Reshaping a minibinder against serotonin N-acetyltransferase

The starting design was a 70-residue minibinder that lay against its target, serotonin N-acetyltransferase from Valvatida, using its opening loop, its first two helices and the loop between them. All structures and binding effects here were computed rather than measured, and they may be mistaken.

Target sequence: MASSSSTACIRRVSEQEVHAAWLLQAGLASEEETLPEGALQIRQKVAPDLFWGYFENGRLIGFVSGGKTSRSKMAVDAKFVHDPDGCTVCLHTLRVQPDYQGKGIETILIDHLLWYVEENLKGVNKVNLICHDKLVQFYEGLHFRCLGPSDVRLGSKQWFDMEYEVTHESTGFA

Starting binder: MSVKDMSLEELQVLAYQLLEIIEANGGKVDASFYSGGLKEYIKDAVDIIVKMEGVSEEDKEKLRNYKEQL

The predicted pose of the binder on its target:
């Protein structure tokens, strides 16, 4: 029986691993949404249960991060500050190593976060994000609904509001 | 949520993020929907940031005004 030396897991990104997440994001620096390392450090501190990594043999391959807000849609303050009593989770960053793209890791990360929210964050009733039009169908395949053009202005690109409705199995069964 | 565990570098980033929120809203931020916990987090952050040498007096004034709106 072959012992697997390739072990993949999803777990929270620790404080010590934020630098690796930043390096992963910085390697994709062509995107307008690159965050400084300090921003990821704050995110890990204030919302560690909304900062998840896909690891292969201890190496960070991809991550997803977000925060909570009392707003119903993404806004500039929801992007930068975390409201621990918020009823909406906002996804801010989803990144996967270029050599690992197209292997379903983005889907795995989003599915894990949605599962975590559904199982653990009983005060949360939805998960929102903004994306380019090219990604609308990707998120619709993950059961997000497109609400149309976003009021958020980031650069010159048009963003679209995407929303996932959270159903809590322990409270929403009836 | 506590700002007391934040490094100077993290607080400088937070200051820039708060200033960006203020600017995106034309200087006046509607915080009526913020929870009490979020308001306290921001107030505590501003109280520290306005004492920092790495933030201009103009920016400190904007942050004080933001705190007053909470």
């Amino acid at each position: 029986m072959a012992s697997s030396s390739s072990t993949a897991c999803i777990r929270r990104v620790s404080e010590q691993e934020v630098h690796a997440a930043w390096l992963l994001q910085a390697g994709l620096a062509s995107e307008e949404e690159t965050l400084p390392e300090g921003a990821l450090q704050i995110r890990q501190k204030v919302a560690p249960d909304l900062f998840w990594g896909y690891f292969e043999n201890g190496r960070l391959i991809g991550f997803v991060s977000g925060g909570k807000t009392s707003r119903s849609k993404m806004a500039v303050d929801a992007k930068f500050v975390h409201d621990p009593d918020g009823c909406t989770v906002c996804l801010h960053t989803l990144r996967v190593q270029p050599d690992y793209q197209g292997k379903g890791i983005e889907t795995i990360l989003i599915d894990h976060l949605l599962w975590y929210v559904e199982e653990n964050l009983k005060g949360v009733n939805k998960v929102n994000l903004i994306c380019h039009d090219k990604l609308v169908q990707f998120y619709e395949g993950l059961h997000f609904r497109c609400l149309g053009p976003s009021d958020v202005r980031l650069g010159s690109k048009q963003w679209f509001d995407m929303e996932y409705e959270v159903t809590h199995e322990s409270t929403g069964f009836a | 949520m506590s700002v007391k565990d934040m490094s100077l570098e993290e607080l400088q980033v937070l200051a820039y993020q708060l200033l960006e929120i203020i600017e995106a809203n034309g200087g006046k931020v509607d915080a009526s929907f913020y929870s009490g916990g979020l308001k306290e987090y921001i107030k505590d952050a501003v109280d520290i940031i306005v004492k920092m040498e790495g933030v201009s007096e103009e920016d400190k004034e904007k942050l004080r005004n933001y705190k007053e709106q909470l």

Near one end of the binder's first helix, Glu10 formed a salt bridge with target Lys45, while binder Met6 and Val13 rested against target Ile42. Farther along, binder Gln17, Glu20 and Ile21 gathered around target Phe80. In the next loop, binder Phe33 lay against target Ser70 and Arg71, and binder Tyr34 and Ser35 hydrogen-bonded to target Asp77 and Asp83, respectively. The second helix set Leu38 against target Val81 and Tyr41 against target Val46.

The first design changed phenylalanine 33 to histidine, glycine 37 to alanine and isoleucine 42 to tyrosine in the binder. Predicted affinity came out about level. His33 stayed against target Arg71 but left Ser70, while Ala37 and Tyr42 only grazed the target. Binder Glu10 lost touch with target Gln41 and Ile42, as did binder Ile21 with target Val76. Small gains and losses may have cancelled, and the starting design was kept.

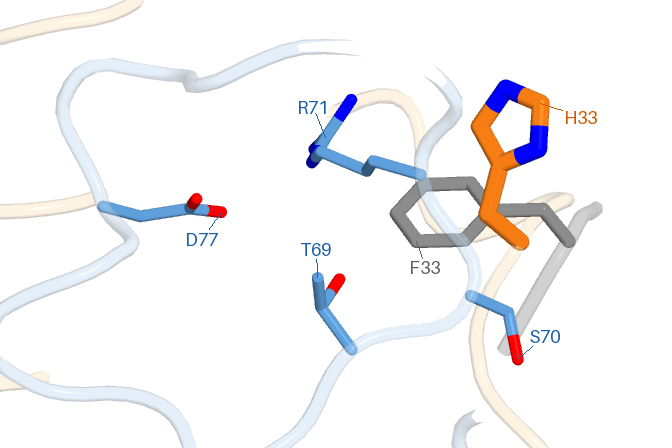
Phenylalanine 33 to histidine near target Ser70 and Arg71, with the old side chain gray, the new one orange and target residues blue. In every panel, a dashed line is a polar contact in that particular model; the text goes by what most predictions agree on, which may be fewer bonds.

The next design changed tyrosine 16 to asparagine. Versus the starting design, it was predicted to be a far weaker binder, and it was dropped. Binder Tyr16 had made no consistent contact with the target, and the variant could not be placed reliably, so contacts do not explain the result. Asparagine is a poor helix former and may have unsettled the first helix.

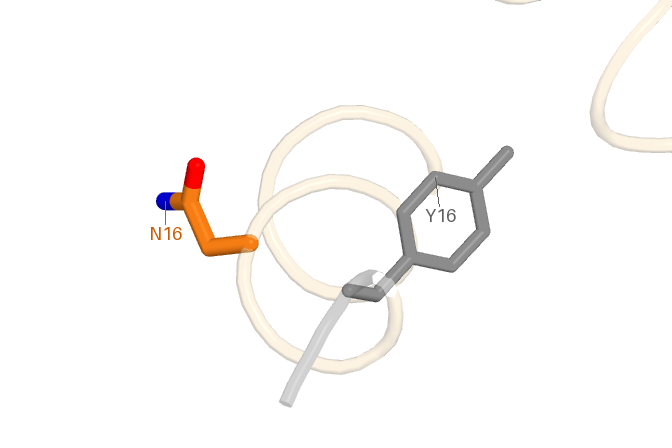
Tyrosine 16 to asparagine, with no target residue close enough to be drawn.

As for changing methionine 6 to tyrosine, glutamate 20 to methionine and phenylalanine 33 to histidine, the binder ended up with far better predicted binding. Tyr6 kept the contact with target Ile42 and also reached Lys45. Met20 lay against target Phe80 as glutamate had, but offered the aromatic ring a nonpolar neighbor in place of a charge. His33 stayed against target Ser70 and Arg71 and added a hydrogen bond to the arginine. Any of these could have helped, and all three were carried forward in the best design so far.

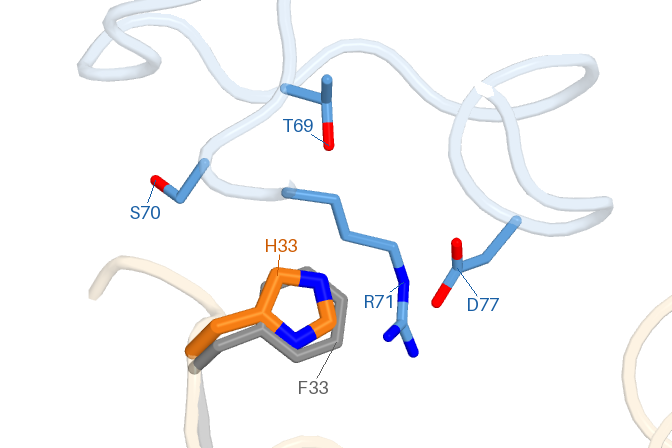
Phenylalanine 33 to histidine, with target Thr69, Ser70, Arg71 and Asp77.

Following a change of serine 7 to threonine, computed affinity was roughly maintained. Binder Ser7 had only brushed target Gln41, and Thr7 made no lasting contact. Binder His33 also lost its contacts with target Ser70 and Arg71, hydrogen bond included, which suggests that this bond was not essential to the preceding gain. Serine was retained.

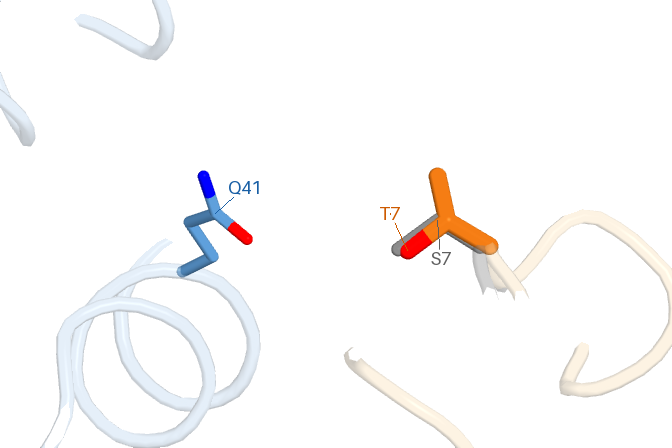
Serine 7 to threonine, beside target Gln41.

Then came tyrosine 6 to aspartate, glutamate 9 to aspartate and tyrosine 41 to histidine. The upshot was a design predicted to bind far worse, with no dependable placement on the target. Binder Tyr6 had covered target Ile42 and Lys45, binder Glu9 had hydrogen-bonded to the backbone of target Gly38, and binder Tyr41 had touched target Val46. Smaller, more polar side chains plausibly served these spots poorly, though the blame cannot be divided. None was kept.

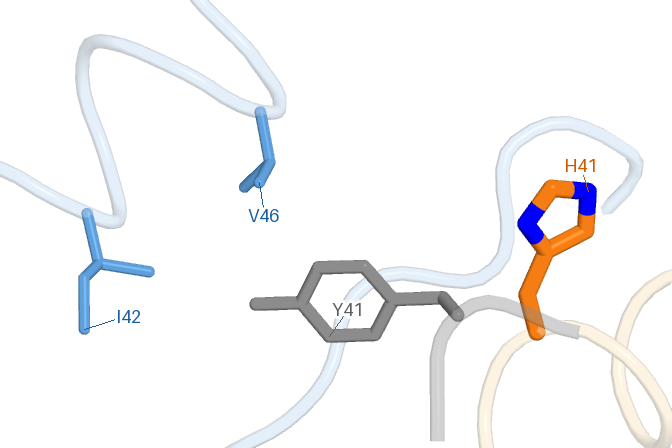
Tyrosine 41 to histidine near target Ile42 and Val46, with the variant laid onto the earlier design's pose.

With glycine 37 to alanine on its own, predicted affinity went up. Binder Gly37 had no stable contact, whereas alanine rested against target Pro84. Its methyl group probably added a snug nonpolar contact, and may also have steadied the second helix. The same substitution had been part of the first design, where it only skimmed target Asp85 and its companions may have masked any benefit. This became the best design so far.

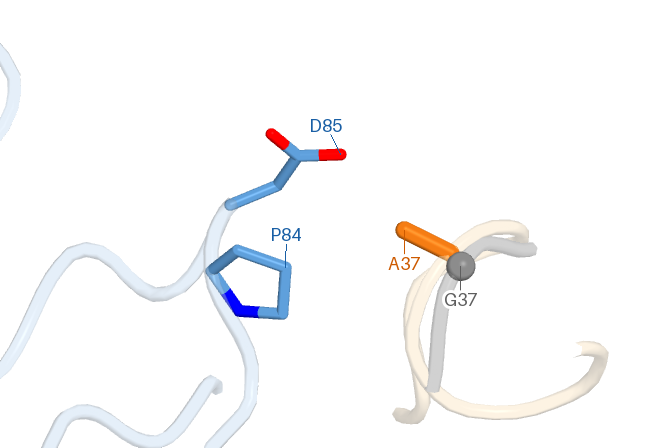
Glycine 37 to alanine, beside target Pro84 and Asp85.

Another design combined glutamate 9 to aspartate, glutamate 10 to glutamine and isoleucine 21 to arginine. Versus the best design so far, it was predicted to be much the weaker binder, and it was set aside without a trustworthy bound structure. Glutamine lacks the charge that binder Glu10 had paired with target Lys45. Binder Ile21 had nestled among target Val76, Asp77, Phe80 and Val81, a mostly nonpolar patch that may not accommodate a long, charged arginine. Either change could have been costly.

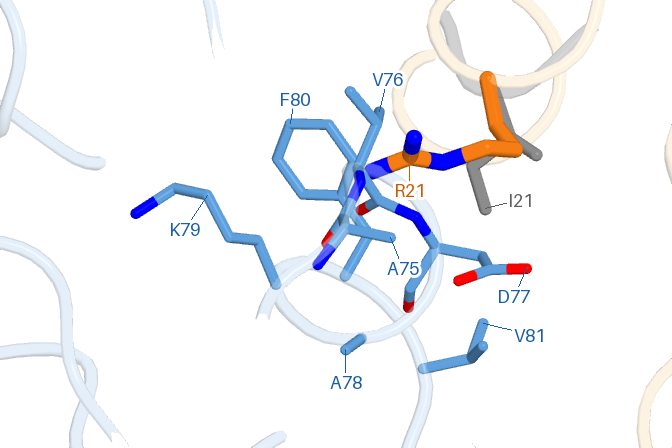
Isoleucine 21 to arginine among target Val76, Asp77, Phe80 and Val81, overlaid on the earlier design's pose.

As for glutamate 10 to phenylalanine, the modelled binder ended up binding far worse. The ring still touched target Gln41, Ile42 and Lys45, but the salt bridge was gone. Binder Tyr6 also came away from target Ile42 and Lys45, and binder Val13 from target Pro36. The position seems to need its charge, and a bulky ring may disturb its neighbors as well. Glutamate stayed.

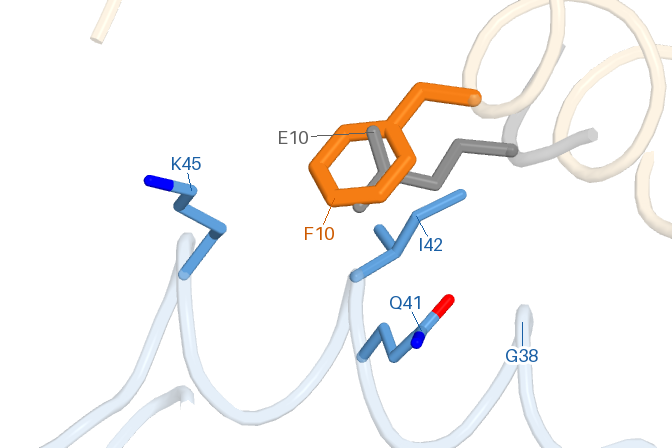
Glutamate 10 to phenylalanine, with target Gly38, Gln41, Ile42 and Lys45.

After a change of histidine 33 back to phenylalanine, predicted affinity decreased sharply. Binder His33 had been lying against target Ser70, with a backbone hydrogen bond to it, and the variant had no reliable bound position. A polar side chain may suit this polar edge of the target better. Still, the starting design had sat on the target with phenylalanine here, so the contacts leave the size of the drop unexplained. Histidine was kept.

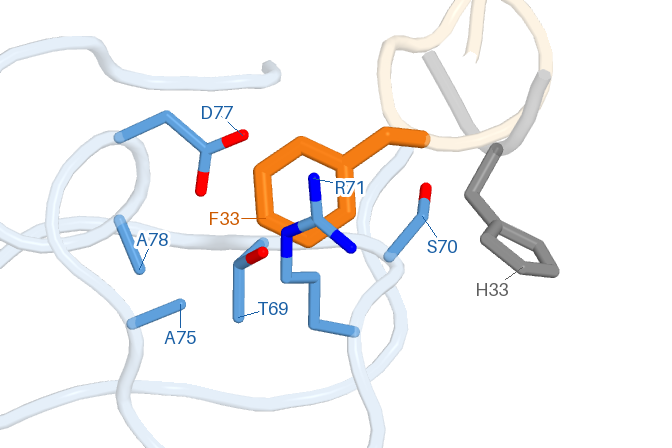
Histidine 33 to phenylalanine near target Ser70, Arg71 and Asp77, overlaid on the earlier design's pose.

Next was tyrosine 6 to isoleucine, and the short version is that it was expected to bind worse. Isoleucine touched target Ile42 and Lys45, just as tyrosine had. Binder Met1 gained contacts with target Val46 and His82, and binder Asp5 a backbone hydrogen bond to target Lys45, while binder Val13 lost target Pro36. Tyrosine's broad ring perhaps covered this surface better than a compact, branched side chain, and it remained in place.

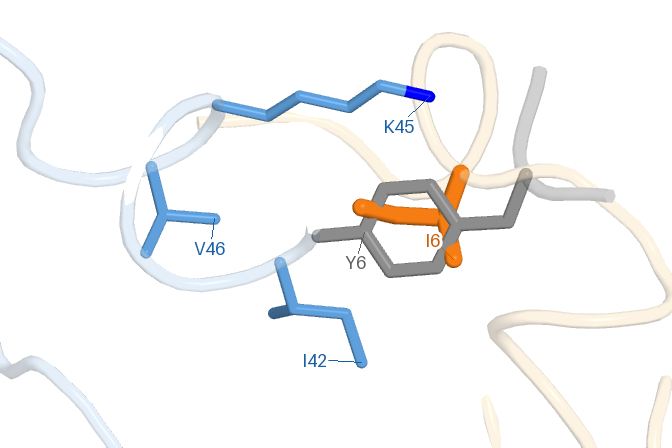
Tyrosine 6 to isoleucine, with target Ile42, Lys45 and Val46.

Glutamine 17 to glutamate, aspartate 30 to proline and alanine 37 to aspartate together amounted to a large predicted impairment. No convincing complex emerged. Previously, binder Gln17 had leaned on target Phe80, binder Ala37 had met target Pro84, and binder Asp30 had just reached target Arg71. The substitutions would put one negative charge beside an aromatic ring and another near target Asp83 and Asp85, while proline would constrain the binder's loop. Each was a possible cause, and none went forward.

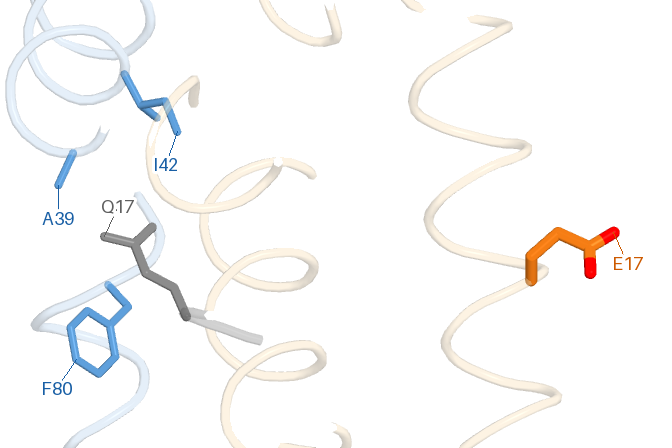
Glutamine 17 to glutamate near target Ala39, Ile42 and Phe80, overlaid on the earlier design's pose.

With serine 2 to lysine, glutamate 10 to leucine and leucine 38 to isoleucine, predicted affinity was down steeply. Binder position 2 had no regular contact before or after, and Ile38 kept leucine's contacts with target Val81 and Asp83. Leu10 retained glutamate's neighbors and added target Gly38, but gave up the salt bridge, and binder Val13 again lost target Pro36. The echo of phenylalanine at position 10 makes the missing charge a likely contributor, although this design did not isolate it. It was discarded.

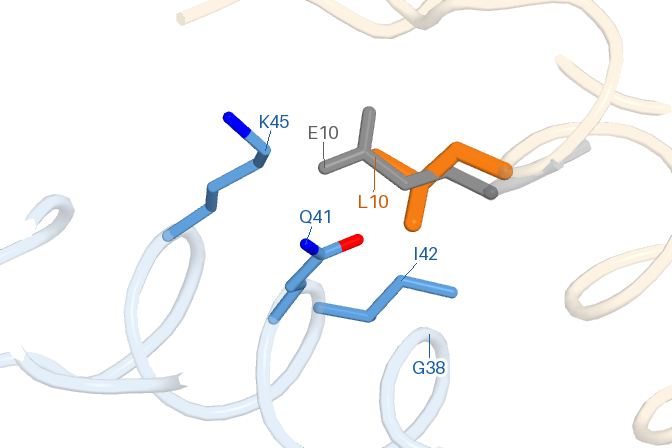
Glutamate 10 to leucine, with target Gly38, Gln41, Ile42 and Lys45.

The following design changed glutamate 10 to phenylalanine, isoleucine 21 to alanine and alanine 37 to lysine. Against the best design so far, it was computed to be a far weaker binder. Phe10 again had no salt bridge to target Lys45, and the small Ala21 reached only Phe80 in the target patch that isoleucine had filled. Lys37 stayed on target Pro84 and formed a salt bridge with Asp85, while contacts along the binder's first helix were reshuffled. The new interactions apparently could not make up for the lost ones, and the design was dropped.

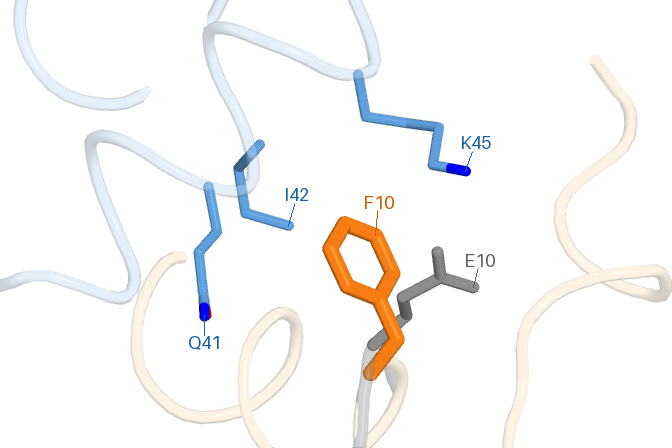
Glutamate 10 to phenylalanine near target Gln41, Ile42 and Lys45, with the old binder laid onto the new pose.

As for histidine 33 to aspartate, predicted binding ended up about as good as before. Asp33 kept the backbone hydrogen bond to target Ser70 but now leaned on target Arg71, forming a salt bridge, and binder Tyr34 also reached that arginine. This fits a position that accepts different polar side chains. An exposed salt bridge often adds little because both charges must shed water to form it. With no clear gain, histidine stayed.

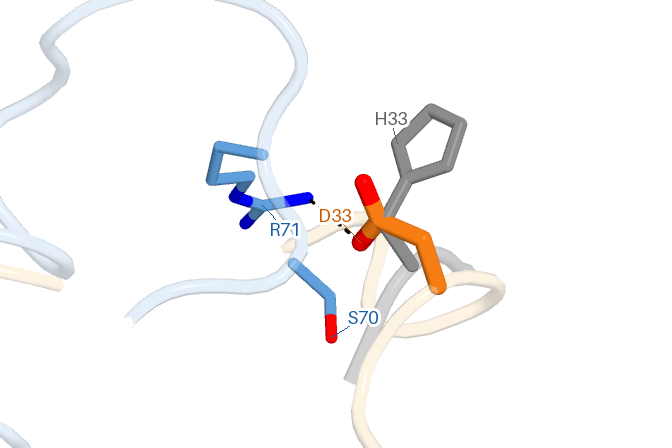
Histidine 33 to aspartate, beside target Ser70 and Arg71.

Following leucine 14 to proline, isoleucine 21 to lysine and serine 35 to asparagine, modelled affinity decreased greatly, and the binder's placement became uncertain. Binder Leu14 had only grazed target Ile42, but proline in mid-helix tends to break the backbone's hydrogen bonding. Lysine would bring a charge to the patch around target Phe80, and asparagine might not reproduce the hydrogen bonds from binder Ser35 to target Asp83. These possible causes could not be separated, and nothing was kept.

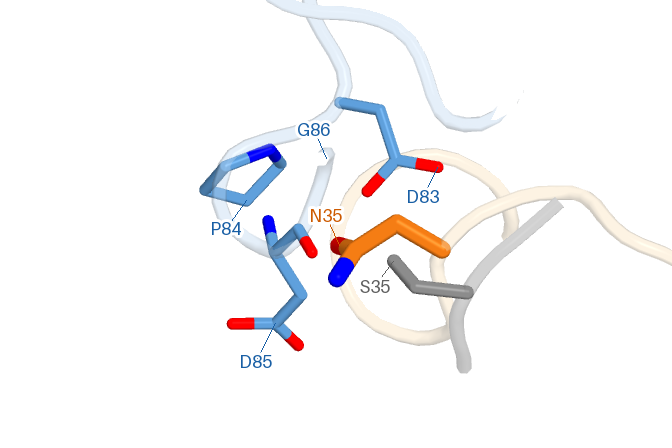
Serine 35 to asparagine near target Asp83, Pro84 and Asp85, overlaid on the earlier design's pose.

Then came glutamate 9 to alanine, aspartate 30 to glutamate and leucine 38 to valine. Put simply, this design was predicted to bind far worse, and it found no well-defined position on the target. Binder Glu9 and Asp30 had been making only glancing contacts, whereas Leu38 had sat against target Val81 and Asp83. Valine is shorter and less comfortable in a helix, which may have mattered, but the other substitutions could also have contributed. All three were left behind.

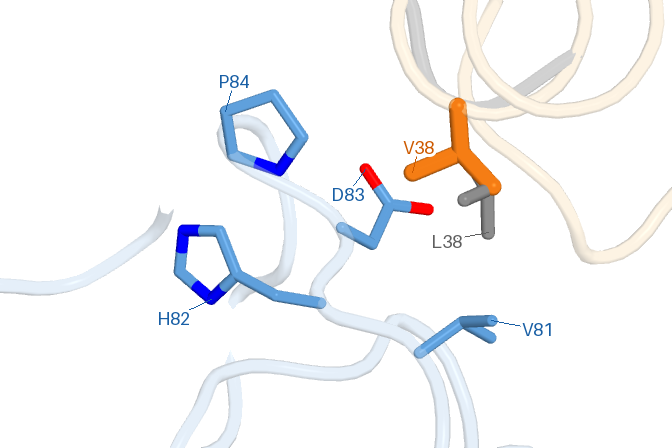
Leucine 38 to valine near target Val81, His82 and Asp83, overlaid on the earlier design's pose.

Leucine 38 to tyrosine, made alone, registered as a large impairment in predicted binding. Tyrosine kept the contacts with target Val81 and Asp83 and added His82. However, binder Ile21 lost target Val76 and Val81, and binder Tyr34 no longer rested against target Asp77. The larger ring probably propped this part of the interface open, and leucine was retained.

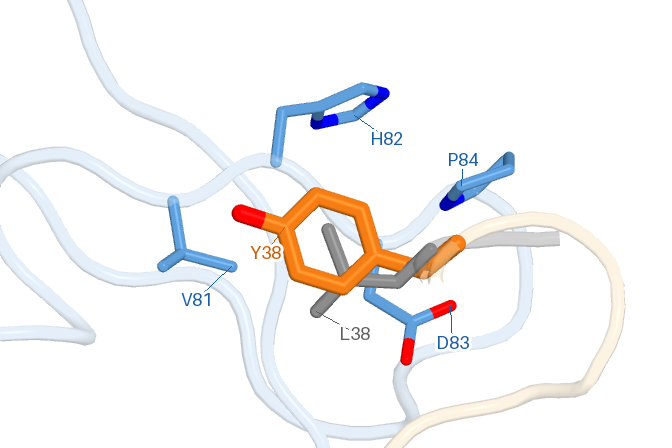
Leucine 38 to tyrosine, with target Val81, His82, Asp83 and Pro84.

The best design overall carried methionine 6 to tyrosine, glutamate 20 to methionine, phenylalanine 33 to histidine and glycine 37 to alanine. It was predicted to bind far better than the starting design, with a confidently modelled interface.

Final binder: MSVKDYSLEELQVLAYQLLMIIEANGGKVDASHYSGALKEYIKDAVDIIVKMEGVSEEDKEKLRNYKEQL

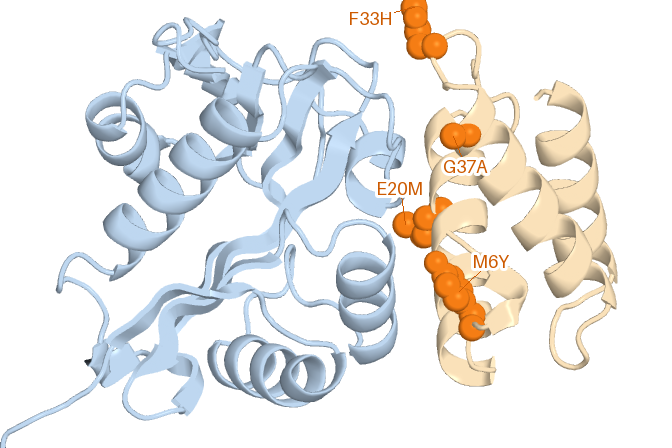
The whole final complex, with the target pale blue, the binder pale orange and the side chains that differ from the start as orange spheres.

For this target, the predictions favored a binder that paired charge with charge at one end of its first helix and offered nonpolar side chains at the other. That meant glutamate at binder position 10 facing target Lys45, with tyrosine preferred over isoleucine at position 6 beside it. Around target Phe80 and Val81, they favored binder Met20, Ile21 and Leu38, although positions 20 and 21 were never changed alone. A small alanine at binder position 37 suited target Pro84, and a polar histidine or aspartate at position 33 suited target Ser70 and Arg71. The best design also kept the hydrogen bonds from binder Tyr34 and Ser35 to target Asp77 and Asp83.

The predictions argued against a nonpolar residue at binder position 10, a bulky tyrosine at 38, a return to phenylalanine at 33 and asparagine at 16, even though Tyr16 had no steady hold on the target. Designs with a positive charge or a small side chain at position 21, or with a new proline, also fared badly, though always alongside other substitutions. New contacts did not rescue predicted binding when they came at the expense of the salt bridge to target Lys45 or the close fit around target Phe80 and Val81.